# Nanobody variants against a strand edge of ketopantoate hydroxymethyltransferase

An exposed β-strand edge offers backbone hydrogen bonds, but water already satisfies them. A binder must replace that water while fitting the mixed polar and greasy side chains nearby. Here a nanobody faces this problem on ketopantoate hydroxymethyltransferase from Paenibacillus. All structures and binding outcomes below are computed predictions, not measurements.

Target sequence: MITTKYLQEVAAYTDRRIAKVTLNGSYDITTFTVKKVSTSTIELEYMIKAADINAVSLLQLKASNGDIISSNEVYIPVIADTVIKQFIEVKGV

Starting nanobody: QLQLVESGGGLVQAGGSMRLSCAASRNIEKDFEGWHRQAPGKQRELVAKIQLDIWMYADSVKGRFTISRDNTKNTVYLQMNSLKVEDTAVYYCAAFVIGQLTEYWGQGTQVTVSS

Modelled complex:
Amino acid sequence: MITTKYLQEVAAYTDRRIAKVTLNGSYDITTFTVKKVSTSTIELEYMIKAADINAVSLLQLKASNGDIISSNEVYIPVIADTVIKQFIEVKGV
Amino acid sequence: QLQLVESGGGLVQAGGSMRLSCAASRNIEKDFEGWHRQAPGKQRELVAKIQLDIWMYADSVKGRFTISRDNTKNTVYLQMNSLKVEDTAVYYCAAFVIGQLTEYWGQGTQVTVSS
């Protein structure tokens, strides 16, 4: 079984690798209101501005070199500015 | 197919708290569930939405409203704290079933915040 300490180290590494959110494959957000790790959970918070995009169907976390860290199919109609909160838990099986 | 039933609305004083419930007729844990609201004379707007590990909030309710889910009851909750008069609206539960590309709506519940 993967140890709790190792899961915490993986979460810390993953947090350091996350550089941006890419929406719909092409629109990048590089500013996070919250980006921190606590134990083995990464907490992210950022804003999607309605002036910039009107709907999100794909939400990816990426490293600065473009490596995809996570990819989610979503359905976010952006009629007004929208705050996204993500909690990413690093788990053993 | 899918039925959504809201409860918990009513009258509350400004600064108060209220919890809305949305019971789904089947398990939709992996789909998007959330709350929208429509104030008189305004368009319906997203309030909060949840899918697994992603929470979405309108900027106007950030820090005051919290969406949560009880999968054992197929129920989604909206905890509303620090209520303001401008939160007065009909609140609708909605679900988007990804596999069907279909949006389902409840009938709405009135929330009235008095000063």
């Amino acid at each position: 079984m993967i140890t709790t300490k190792y899961l915490q180290e993986v979460a810390a590494y993953t947090d350091r690798r996350i550089a941006k959110v890419t929406l719909n494959g092409s629109y990048d957000i590089t500013t996070f209101t919250v980006k921190k790790v606590s134990t083995s959970t990464i907490e992210l918070e950022y804003m999607i501005k309605a002036a910039d995009i009107n709907a999100v169907s794909l939400l990816q976390l990426k490293a600065s070199n473009g490596d995809i860290i996570s990819s989610n199919e979503v359905y976010i109609p952006v009629i007004a500015d929208t705050v996204i909160k993500q909690f990413i838990e690093v788990k053993g099986v | 197919q899918l039925q959504l039933v809201e409860s918990g609305g009513g009258l509350v004083q400004a600064g108060g708290s209220m919890r809305l419930s949305c019971a789904a007729s089947r398990n939709i844990e992996k789909d998007f569930e959330g709350w929208h609201r429509q104030a008189p004379g305004k368009q319906r707007e997203l309030v909060a939405k949840i899918q697994l590990d992603i929470w979405m909030y309108a900027d106007s309710v950030k820090g005051r409203f919290t969406i949560s889910r009880d999968n054992t009851k197929n129920t989604v909750y909206l905890q509303m704290n620090s209520l303001k008069v401008e939160d007065t609206a009909v609140y609708y539960c909605a679900a988007f079933v990804i596999g069907q590309l279909t949006e389902y709506w409840g009938q709405g519940t009135q929330v009235t915040v008095s000063s």

Numbering is sequential along each chain and follows no antibody scheme. In the starting model, the binder's CDR2 pairs with the target strand at Val83, Lys85 and Phe87, while CDR1 and CDR3 meet the target loop around Tyr75. Each step makes two swaps in the working design, meaning the best design so far.

## Step 1: Glu53 and Asn54

The binder takes glutamate in place of Asp53 and asparagine in place of Ile54, both in CDR2. Asp53 shares a backbone hydrogen bond with target Phe87, and Ile54 rests against target Asn72 and Gln86.

The calculation strongly disfavors the pair, so the starting design stays. No reliable binding arrangement emerges. Losing nonpolar surface at 54 may be responsible, but the swaps cannot be separated.

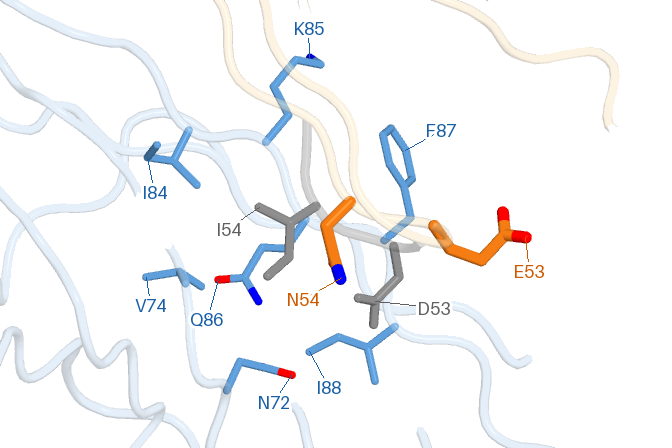
Binder Glu53 and Asn54 (orange, old side chains gray) are overlaid on the starting pose near target Asn72, Gln86 and Phe87 (blue). Throughout, dashed lines are the polar contacts of just the one model drawn; the text follows the consensus of the predictions, so the two can differ.

## Step 2: His51 and Leu57

CDR2 receives histidine in place of Gln51 and leucine in place of Tyr57. Gln51 grazes target Glu73 and Val74, while Tyr57 pairs with the backbone of target Val83 and lies against Lys85.

This variant is heavily disfavored and is set aside. It cannot be placed on the target with confidence, so contacts offer no explanation.

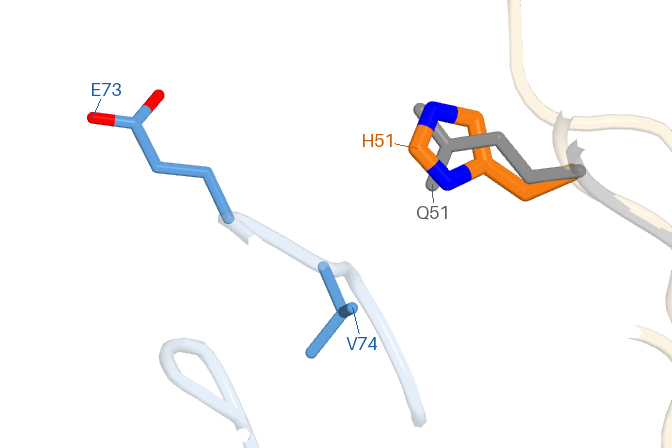
Histidine in place of binder Gln51 is overlaid on the earlier pose beside target Glu73 and Val74.

## Step 3: Met32 and Asn53

The swaps are methionine in place of Phe32, a CDR1 residue covering target Val74 and Tyr75, and asparagine in place of Asp53, the backbone partner of target Phe87.

The calculation favors this variant, which becomes the working design. Met32 keeps both loop contacts, and Asn53 adds a second hydrogen bond to the backbone of target Phe87. Binder Gln51 and Ile98 also settle against target Val74. Asparagine can donate a side-chain hydrogen bond where aspartate cannot, which plausibly helps, though methionine may contribute too.

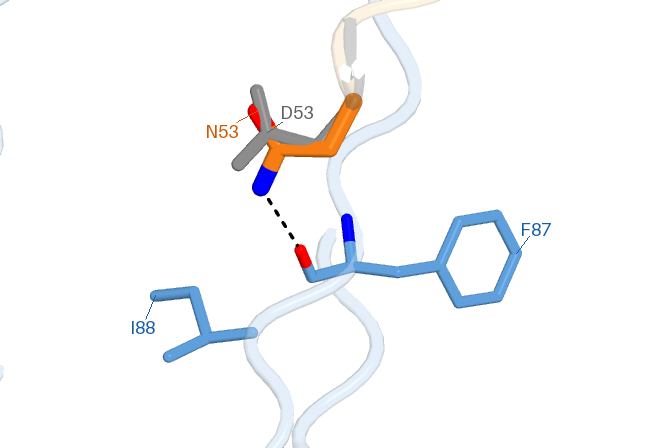
Asparagine in place of binder Asp53 appears with target Phe87 and Ile88.

## Step 4: Trp53 and Trp56

Tryptophan goes in place of both Asn53 and Met56 in CDR2. Asn53 bonds twice to target Phe87, and Met56 nestles against target Ile76 and Ile84.

The result is disfavored by a wide margin and is dropped. No dependable complex is predicted, perhaps because one or both bulky rings crowd the paired strands.

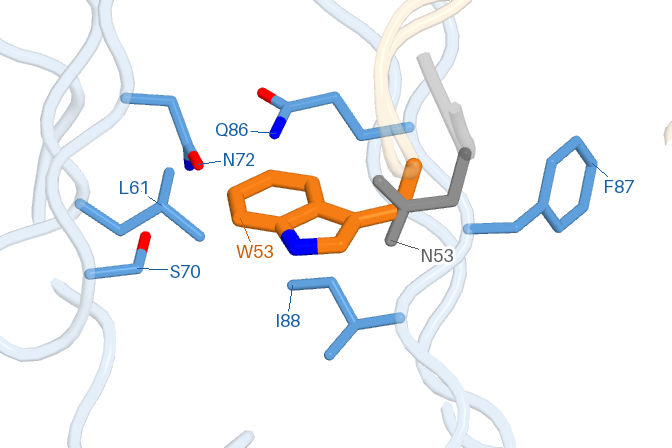
Tryptophan in place of binder Asn53 is shown near target Asn72, Gln86 and Phe87.

## Step 5: Leu54 and Ala96

This step puts leucine in place of Ile54, which contacts target Asn72 and Gln86, and alanine in place of Phe96, a CDR3 residue leaning on target Tyr75.

The calculation has no real preference, and the working design stays. Leu54 keeps the same partners, while Ala96 loses steady contact. Binder Lys49 gains a hydrogen bond to the backbone of target Tyr75, and binder Asp59 meets target Val83. These gains may offset the missing ring.

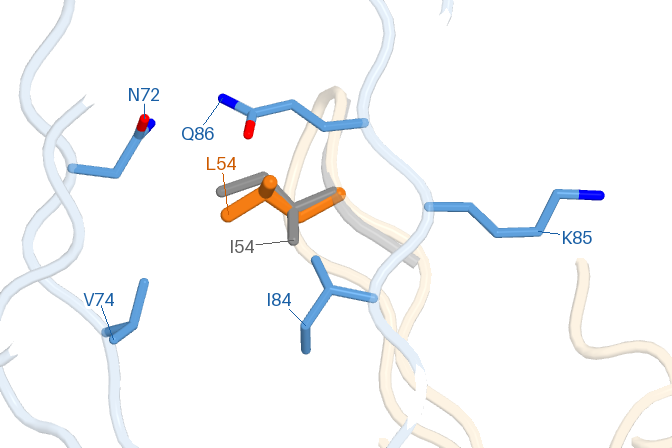
Leucine in place of binder Ile54 sits among target Asn72, Val74 and Gln86.

## Step 6: Val32 and Tyr55

The binder carries valine in place of Met32 and tyrosine in place of Trp55. Met32 touches target Val74 and Tyr75. Trp55, in CDR2, pairs with the backbone of target Lys85 and lies across Lys85 and Phe87.

The variant is neither favored nor disfavored and is not kept. Tyr55 reproduces the tryptophan's contacts, suggesting that a smaller ring suffices. Val32 only brushes target Tyr75, but binder Gln51 gains a bond to that residue's backbone, possibly compensating.

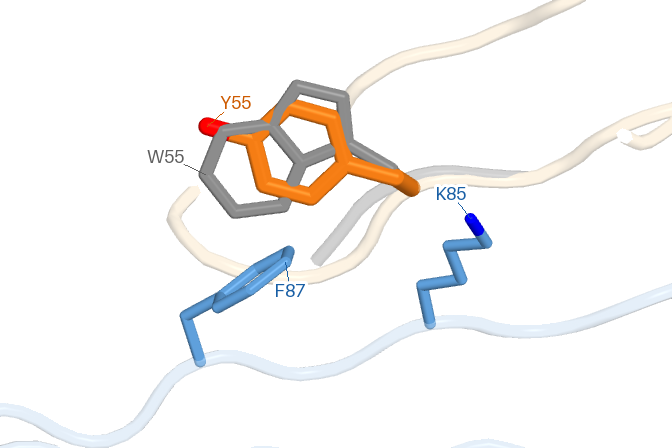
Tyrosine in place of binder Trp55 is drawn with target Lys85 and Phe87.

## Step 7: Phe51 and Asn54

Here the swaps are phenylalanine in place of Gln51 and asparagine in place of Ile54. Gln51 now bonds to the backbone of target Glu73 and touches Val74, while Ile54 meets target Asn72 and Gln86.

The calculation sharply disfavors the combination and finds no trustworthy pose. Phenylalanine has no side-chain hydrogen-bond donor, and asparagine makes a packing position polar, so either could be at fault.

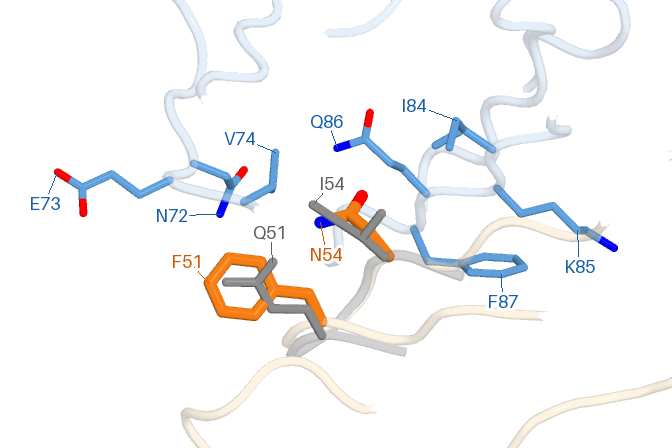
Binder Phe51 and Asn54 are overlaid on the earlier pose near target Asn72, Glu73, Val74 and Gln86.

## Step 8: Leu57 and Leu98

Leucine goes in place of both Tyr57 and Ile98. Tyr57 engages target Val83 and Lys85, and Ile98, in CDR3, touches target Val74.

The variant is disfavored, leaving the working design unchanged. Leu57 keeps its backbone bond but no longer lies against target Lys85. Leu98 still reaches target Val74, whereas binder Gln51 slips off it. Thinner packing at either spot may explain the decline.

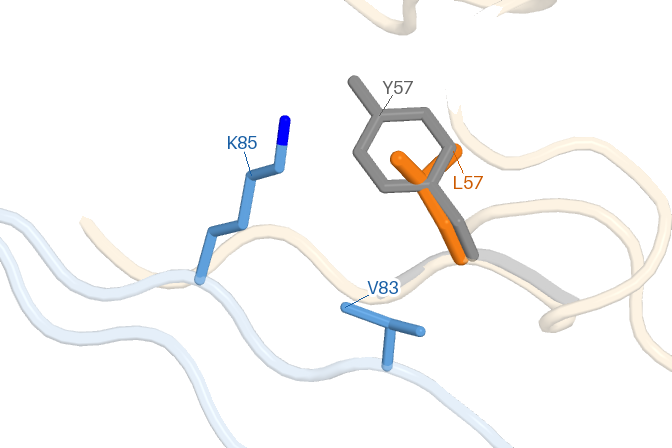
Leucine in place of binder Tyr57 appears beside target Val83 and Lys85.

## Step 9: Gly53 and Asp103

The binder takes glycine in place of Asn53, which bonds twice to target Phe87, and aspartate in place of Glu103, a CDR3 residue skimming target Tyr75.

The calculation disfavors the pair, and neither swap is kept. Gly53 retains only the backbone-to-backbone bond, and Asp103 makes no lasting contact. The lost side-chain bond and glycine's flexibility are plausible causes, though binder Ile98 also leaves target Val74.

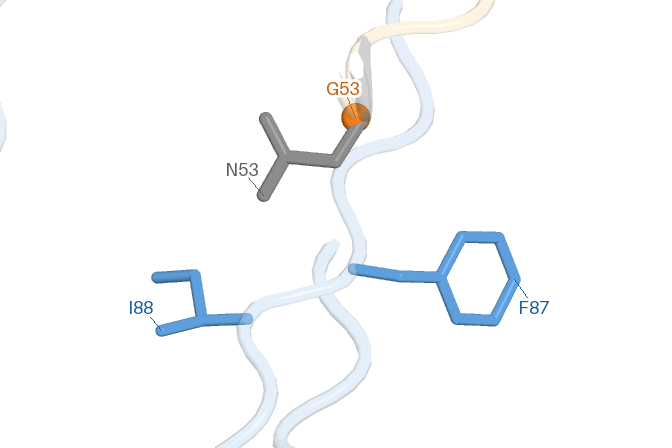
Glycine in place of binder Asn53 is shown with target Phe87 and Ile88.

## Step 10: Arg52 and Ser96

This variant has arginine in place of Leu52 and serine in place of Phe96. Leu52, in CDR2, lightly touches target Asn72, and Phe96 rests on target Tyr75.

It comes out about level with the working design, which stays. Arg52 finds no steady partner, and Ser96 hardly reaches target Tyr75. Neither original side chain appears essential.

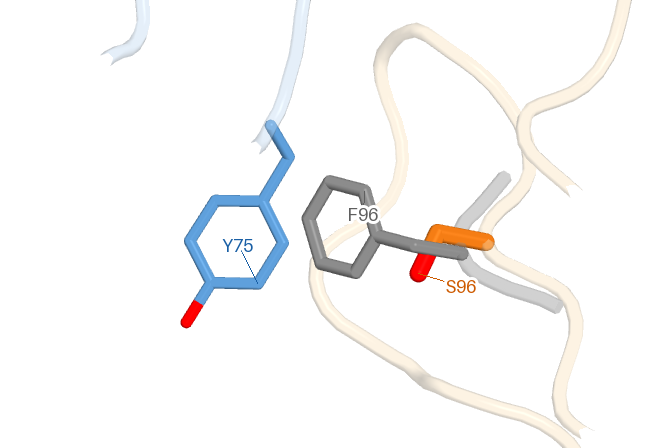
Serine in place of binder Phe96 is drawn beside target Tyr75.

## Step 11: Asn54 and Tyr56

The swaps are asparagine in place of Ile54, next to target Asn72 and Gln86, and tyrosine in place of Met56, next to target Ile76 and Ile84.

They are strongly disfavored by the calculation, with no convincing complex. Asparagine at 54 again accompanies a large drop, so the effect of tyrosine at 56 remains uncertain.

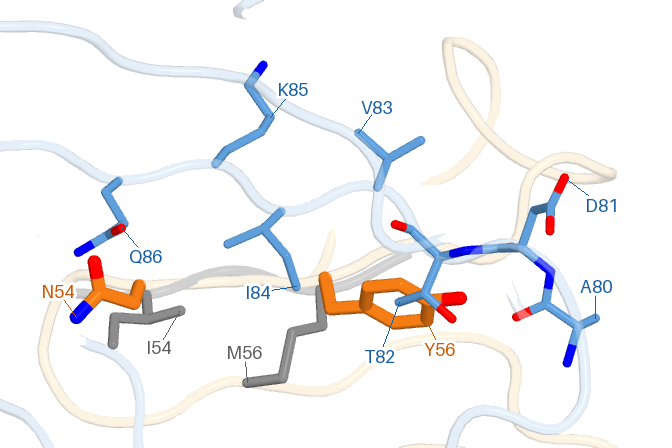
Binder Asn54 and Tyr56 are overlaid on the earlier pose along target Ala80 through Gln86.

## Step 12: Gln55 and Leu57

CDR2 takes glutamine in place of Trp55 and leucine in place of Tyr57. Both old rings lie against target Lys85, and Trp55 also covers target Phe87.

The calculation is essentially indifferent, so the working design stands. Both backbone bonds survive. Gln55 loses the side-chain contacts, while Leu57 this time reaches target Lys85. Backbone pairing probably matters more than aromatic rings at these positions.

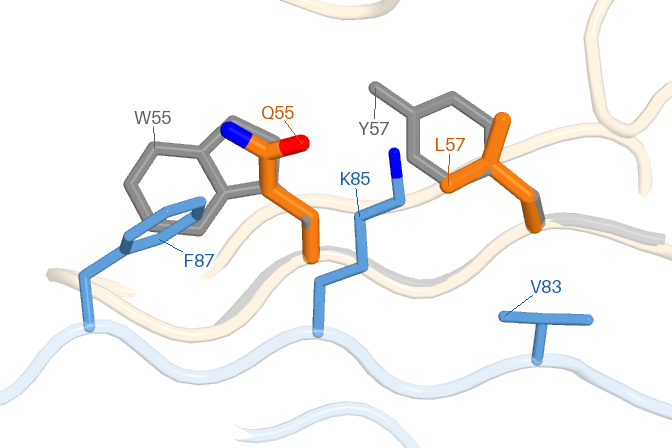
Binder Gln55 and Leu57 appear with target Val83, Lys85 and Phe87.

## Step 13: Gln54 and Phe98

This step sets glutamine in place of Ile54, which meets target Asn72 and Gln86, and phenylalanine in place of Ile98, which meets target Val74.

The variant is greatly disfavored and has no reliable placement. That fits a dislike of polar side chains at 54, although the larger ring at 98 could also interfere.

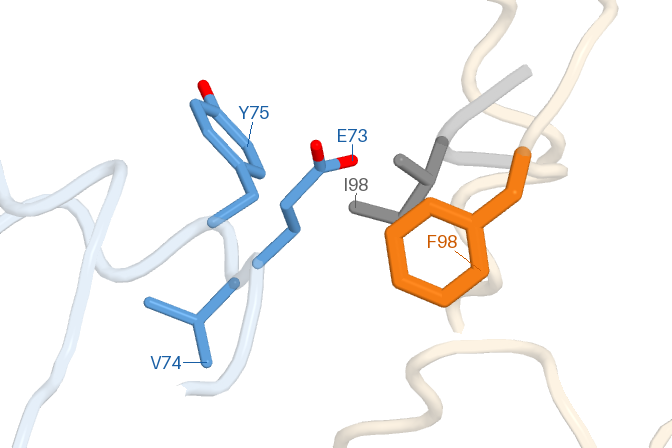
Phenylalanine in place of binder Ile98 is overlaid on the earlier pose near target Glu73, Val74 and Tyr75.

## Step 14: Ser54 and Ala96

The binder receives serine in place of Ile54 and alanine in place of Phe96. Ile54 contacts target Asn72 and Gln86, and Phe96 contacts target Tyr75.

The calculation heavily disfavors this pair and cannot settle on a complex. Step 5 has the same alanine with leucine at 54 and holds level, which points to serine. It is probably too small or too polar to fill this spot.

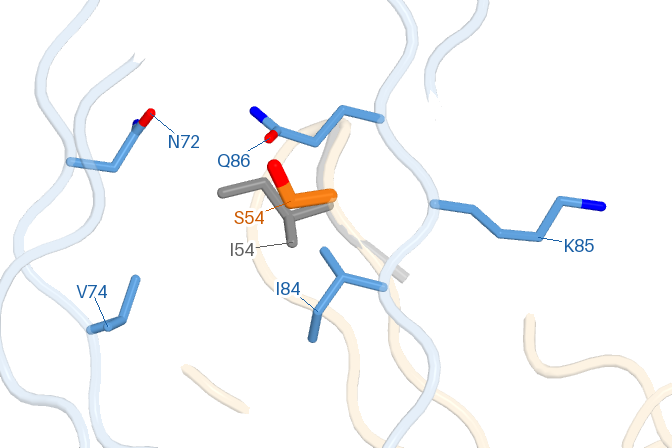
Serine in place of binder Ile54 is overlaid on the earlier pose near target Asn72, Val74 and Gln86.

## Step 15: Leu54 and Pro57

The swaps are leucine in place of Ile54, the neighbor of target Asn72 and Gln86, and proline in place of Tyr57, the backbone partner of target Val83.

The variant is disfavored by a large margin, and no credible pose results. Leucine is tolerated in step 5, so proline is the likelier cause. It lacks the backbone NH used in strand pairing and tends to distort strands.

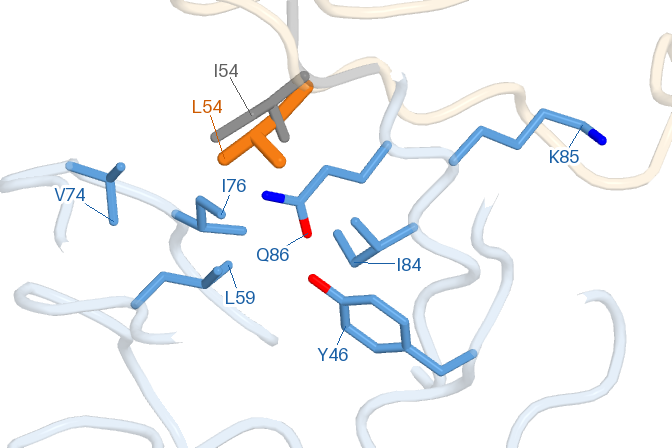
Leucine in place of binder Ile54 is shown with target Leu59, Val74 and Gln86.

## Step 16: Gly52 and Leu96

This variant carries glycine in place of Leu52, which grazes target Asn72, and leucine in place of Phe96, which leans on target Tyr75.

It is favored by the calculation and becomes the working design. Gly52 has no steady contact, and Leu96 stays against target Tyr75. Binder Lys49 gains a bond to that tyrosine's backbone, while binder Ile98 leaves target Val74. Smaller side chains may let the loops reseat, but the Lys49 bond also appears in steps 5 and 9, so contacts do not fully explain the gain.

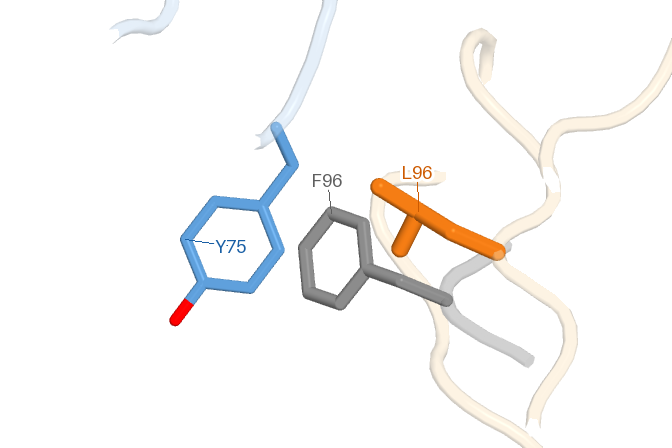
Leucine in place of binder Phe96 appears beside target Tyr75.

## Step 17: Tyr32 and Arg51

The binder takes tyrosine in place of Met32 and arginine in place of Gln51. Met32 covers target Val74 and Tyr75, while Gln51 bonds to the backbone of target Glu73 and touches Val74.

The calculation strongly disfavors the pair, which is discarded. Tyr32 bonds to the target backbone at Tyr75 and Arg51 at Glu73, but both positions lose their packing, and binder Lys49 loses its hydrogen bond. The larger polar side chains may prevent a close fit against the loop.

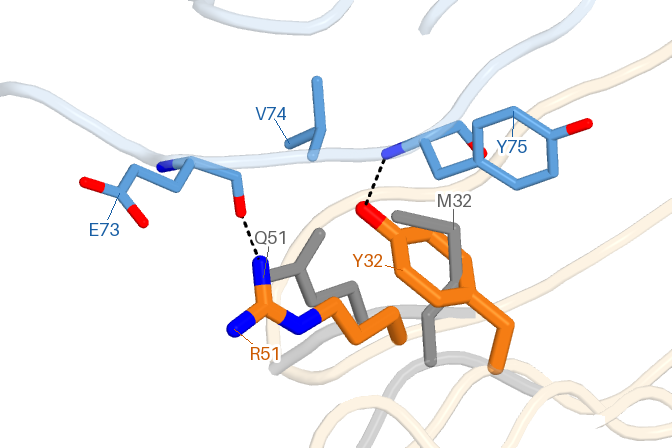
Binder Tyr32 and Arg51 are drawn with target Glu73, Val74 and Tyr75.

## Step 18: Phe54 and Met96

The swaps are phenylalanine in place of Ile54, which touches target Asn72 and Gln86, and methionine in place of Leu96, which touches target Tyr75.

The calculation favors the variant, and both swaps are kept. Phe54 retains the old partners and also reaches target Leu59 and Val74, while Met96 stays on target Tyr75. Binder Gln51 adds a bond to that tyrosine's backbone, and binder Met32 loses its loop packing. Fuller hydrophobic contact at 54 is a likely reason, though neither swap is tested alone.

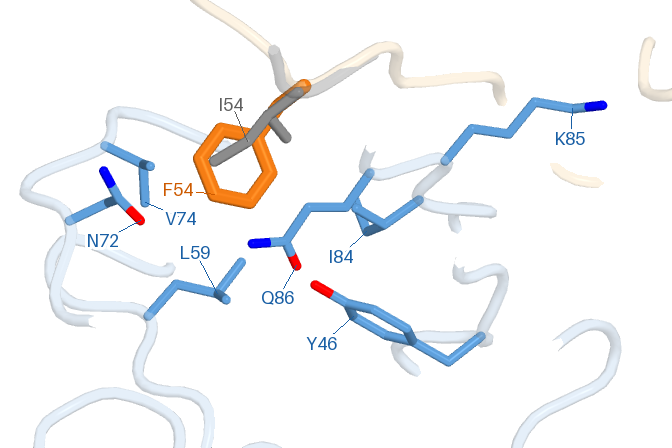
Phenylalanine in place of binder Ile54 sits among target Leu59, Asn72, Val74 and Gln86.

## Met32, Gly52, Asn53, Phe54 and Met96 together

The best design combines the swaps of steps 3, 16 and 18. The calculation strongly favors it over the start and models its interface with confidence.

Final nanobody: QLQLVESGGGLVQAGGSMRLSCAASRNIEKDMEGWHRQAPGKQRELVAKIQGNFWMYADSVKGRFTISRDNTKNTVYLQMNSLKVEDTAVYYCAAMVIGQLTEYWGQGTQVTVSS

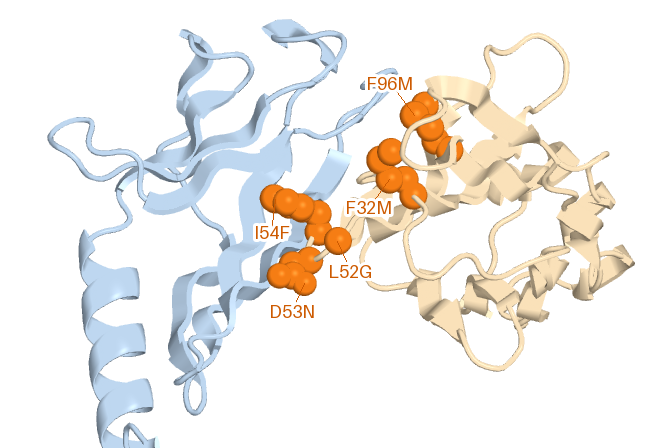
The final complex shows the target in pale blue and the binder in pale orange, with side chains that differ from the start as orange spheres.

## What this target wants from a binder

The predictions favor a CDR2 that extends the target's sheet, with binder positions 53, 55 and 57 pairing with target Phe87, Lys85 and Val83. Asparagine is the preferred residue among those tried at 53, although its extra bond is absent from the final model. Positions 55 and 57 allow some variety, but proline at 57 is best avoided.

Binder position 54 shows the clearest preference, for a sizable hydrophobic side chain. Phenylalanine reaches the most partners, and every variant with asparagine, glutamine or serine there is strongly disfavored. Flexible Met56 suits target Ile76 and Ile84, while aromatic replacements appear only in disfavored pairs.

At the target's Glu73 to Tyr75 stretch, the predictions favor binder Lys49 and Gln51 as hydrogen-bond donors, with leucine or methionine at the tolerant position 96. Histidine, phenylalanine and arginine at 51 all accompany large drops, though always alongside another swap. The framework completes the modelled interface, with binder Asp59 pairing with the backbone of target Asp81 and binder Lys62 forming a salt bridge to target Glu45, but neither position is varied here.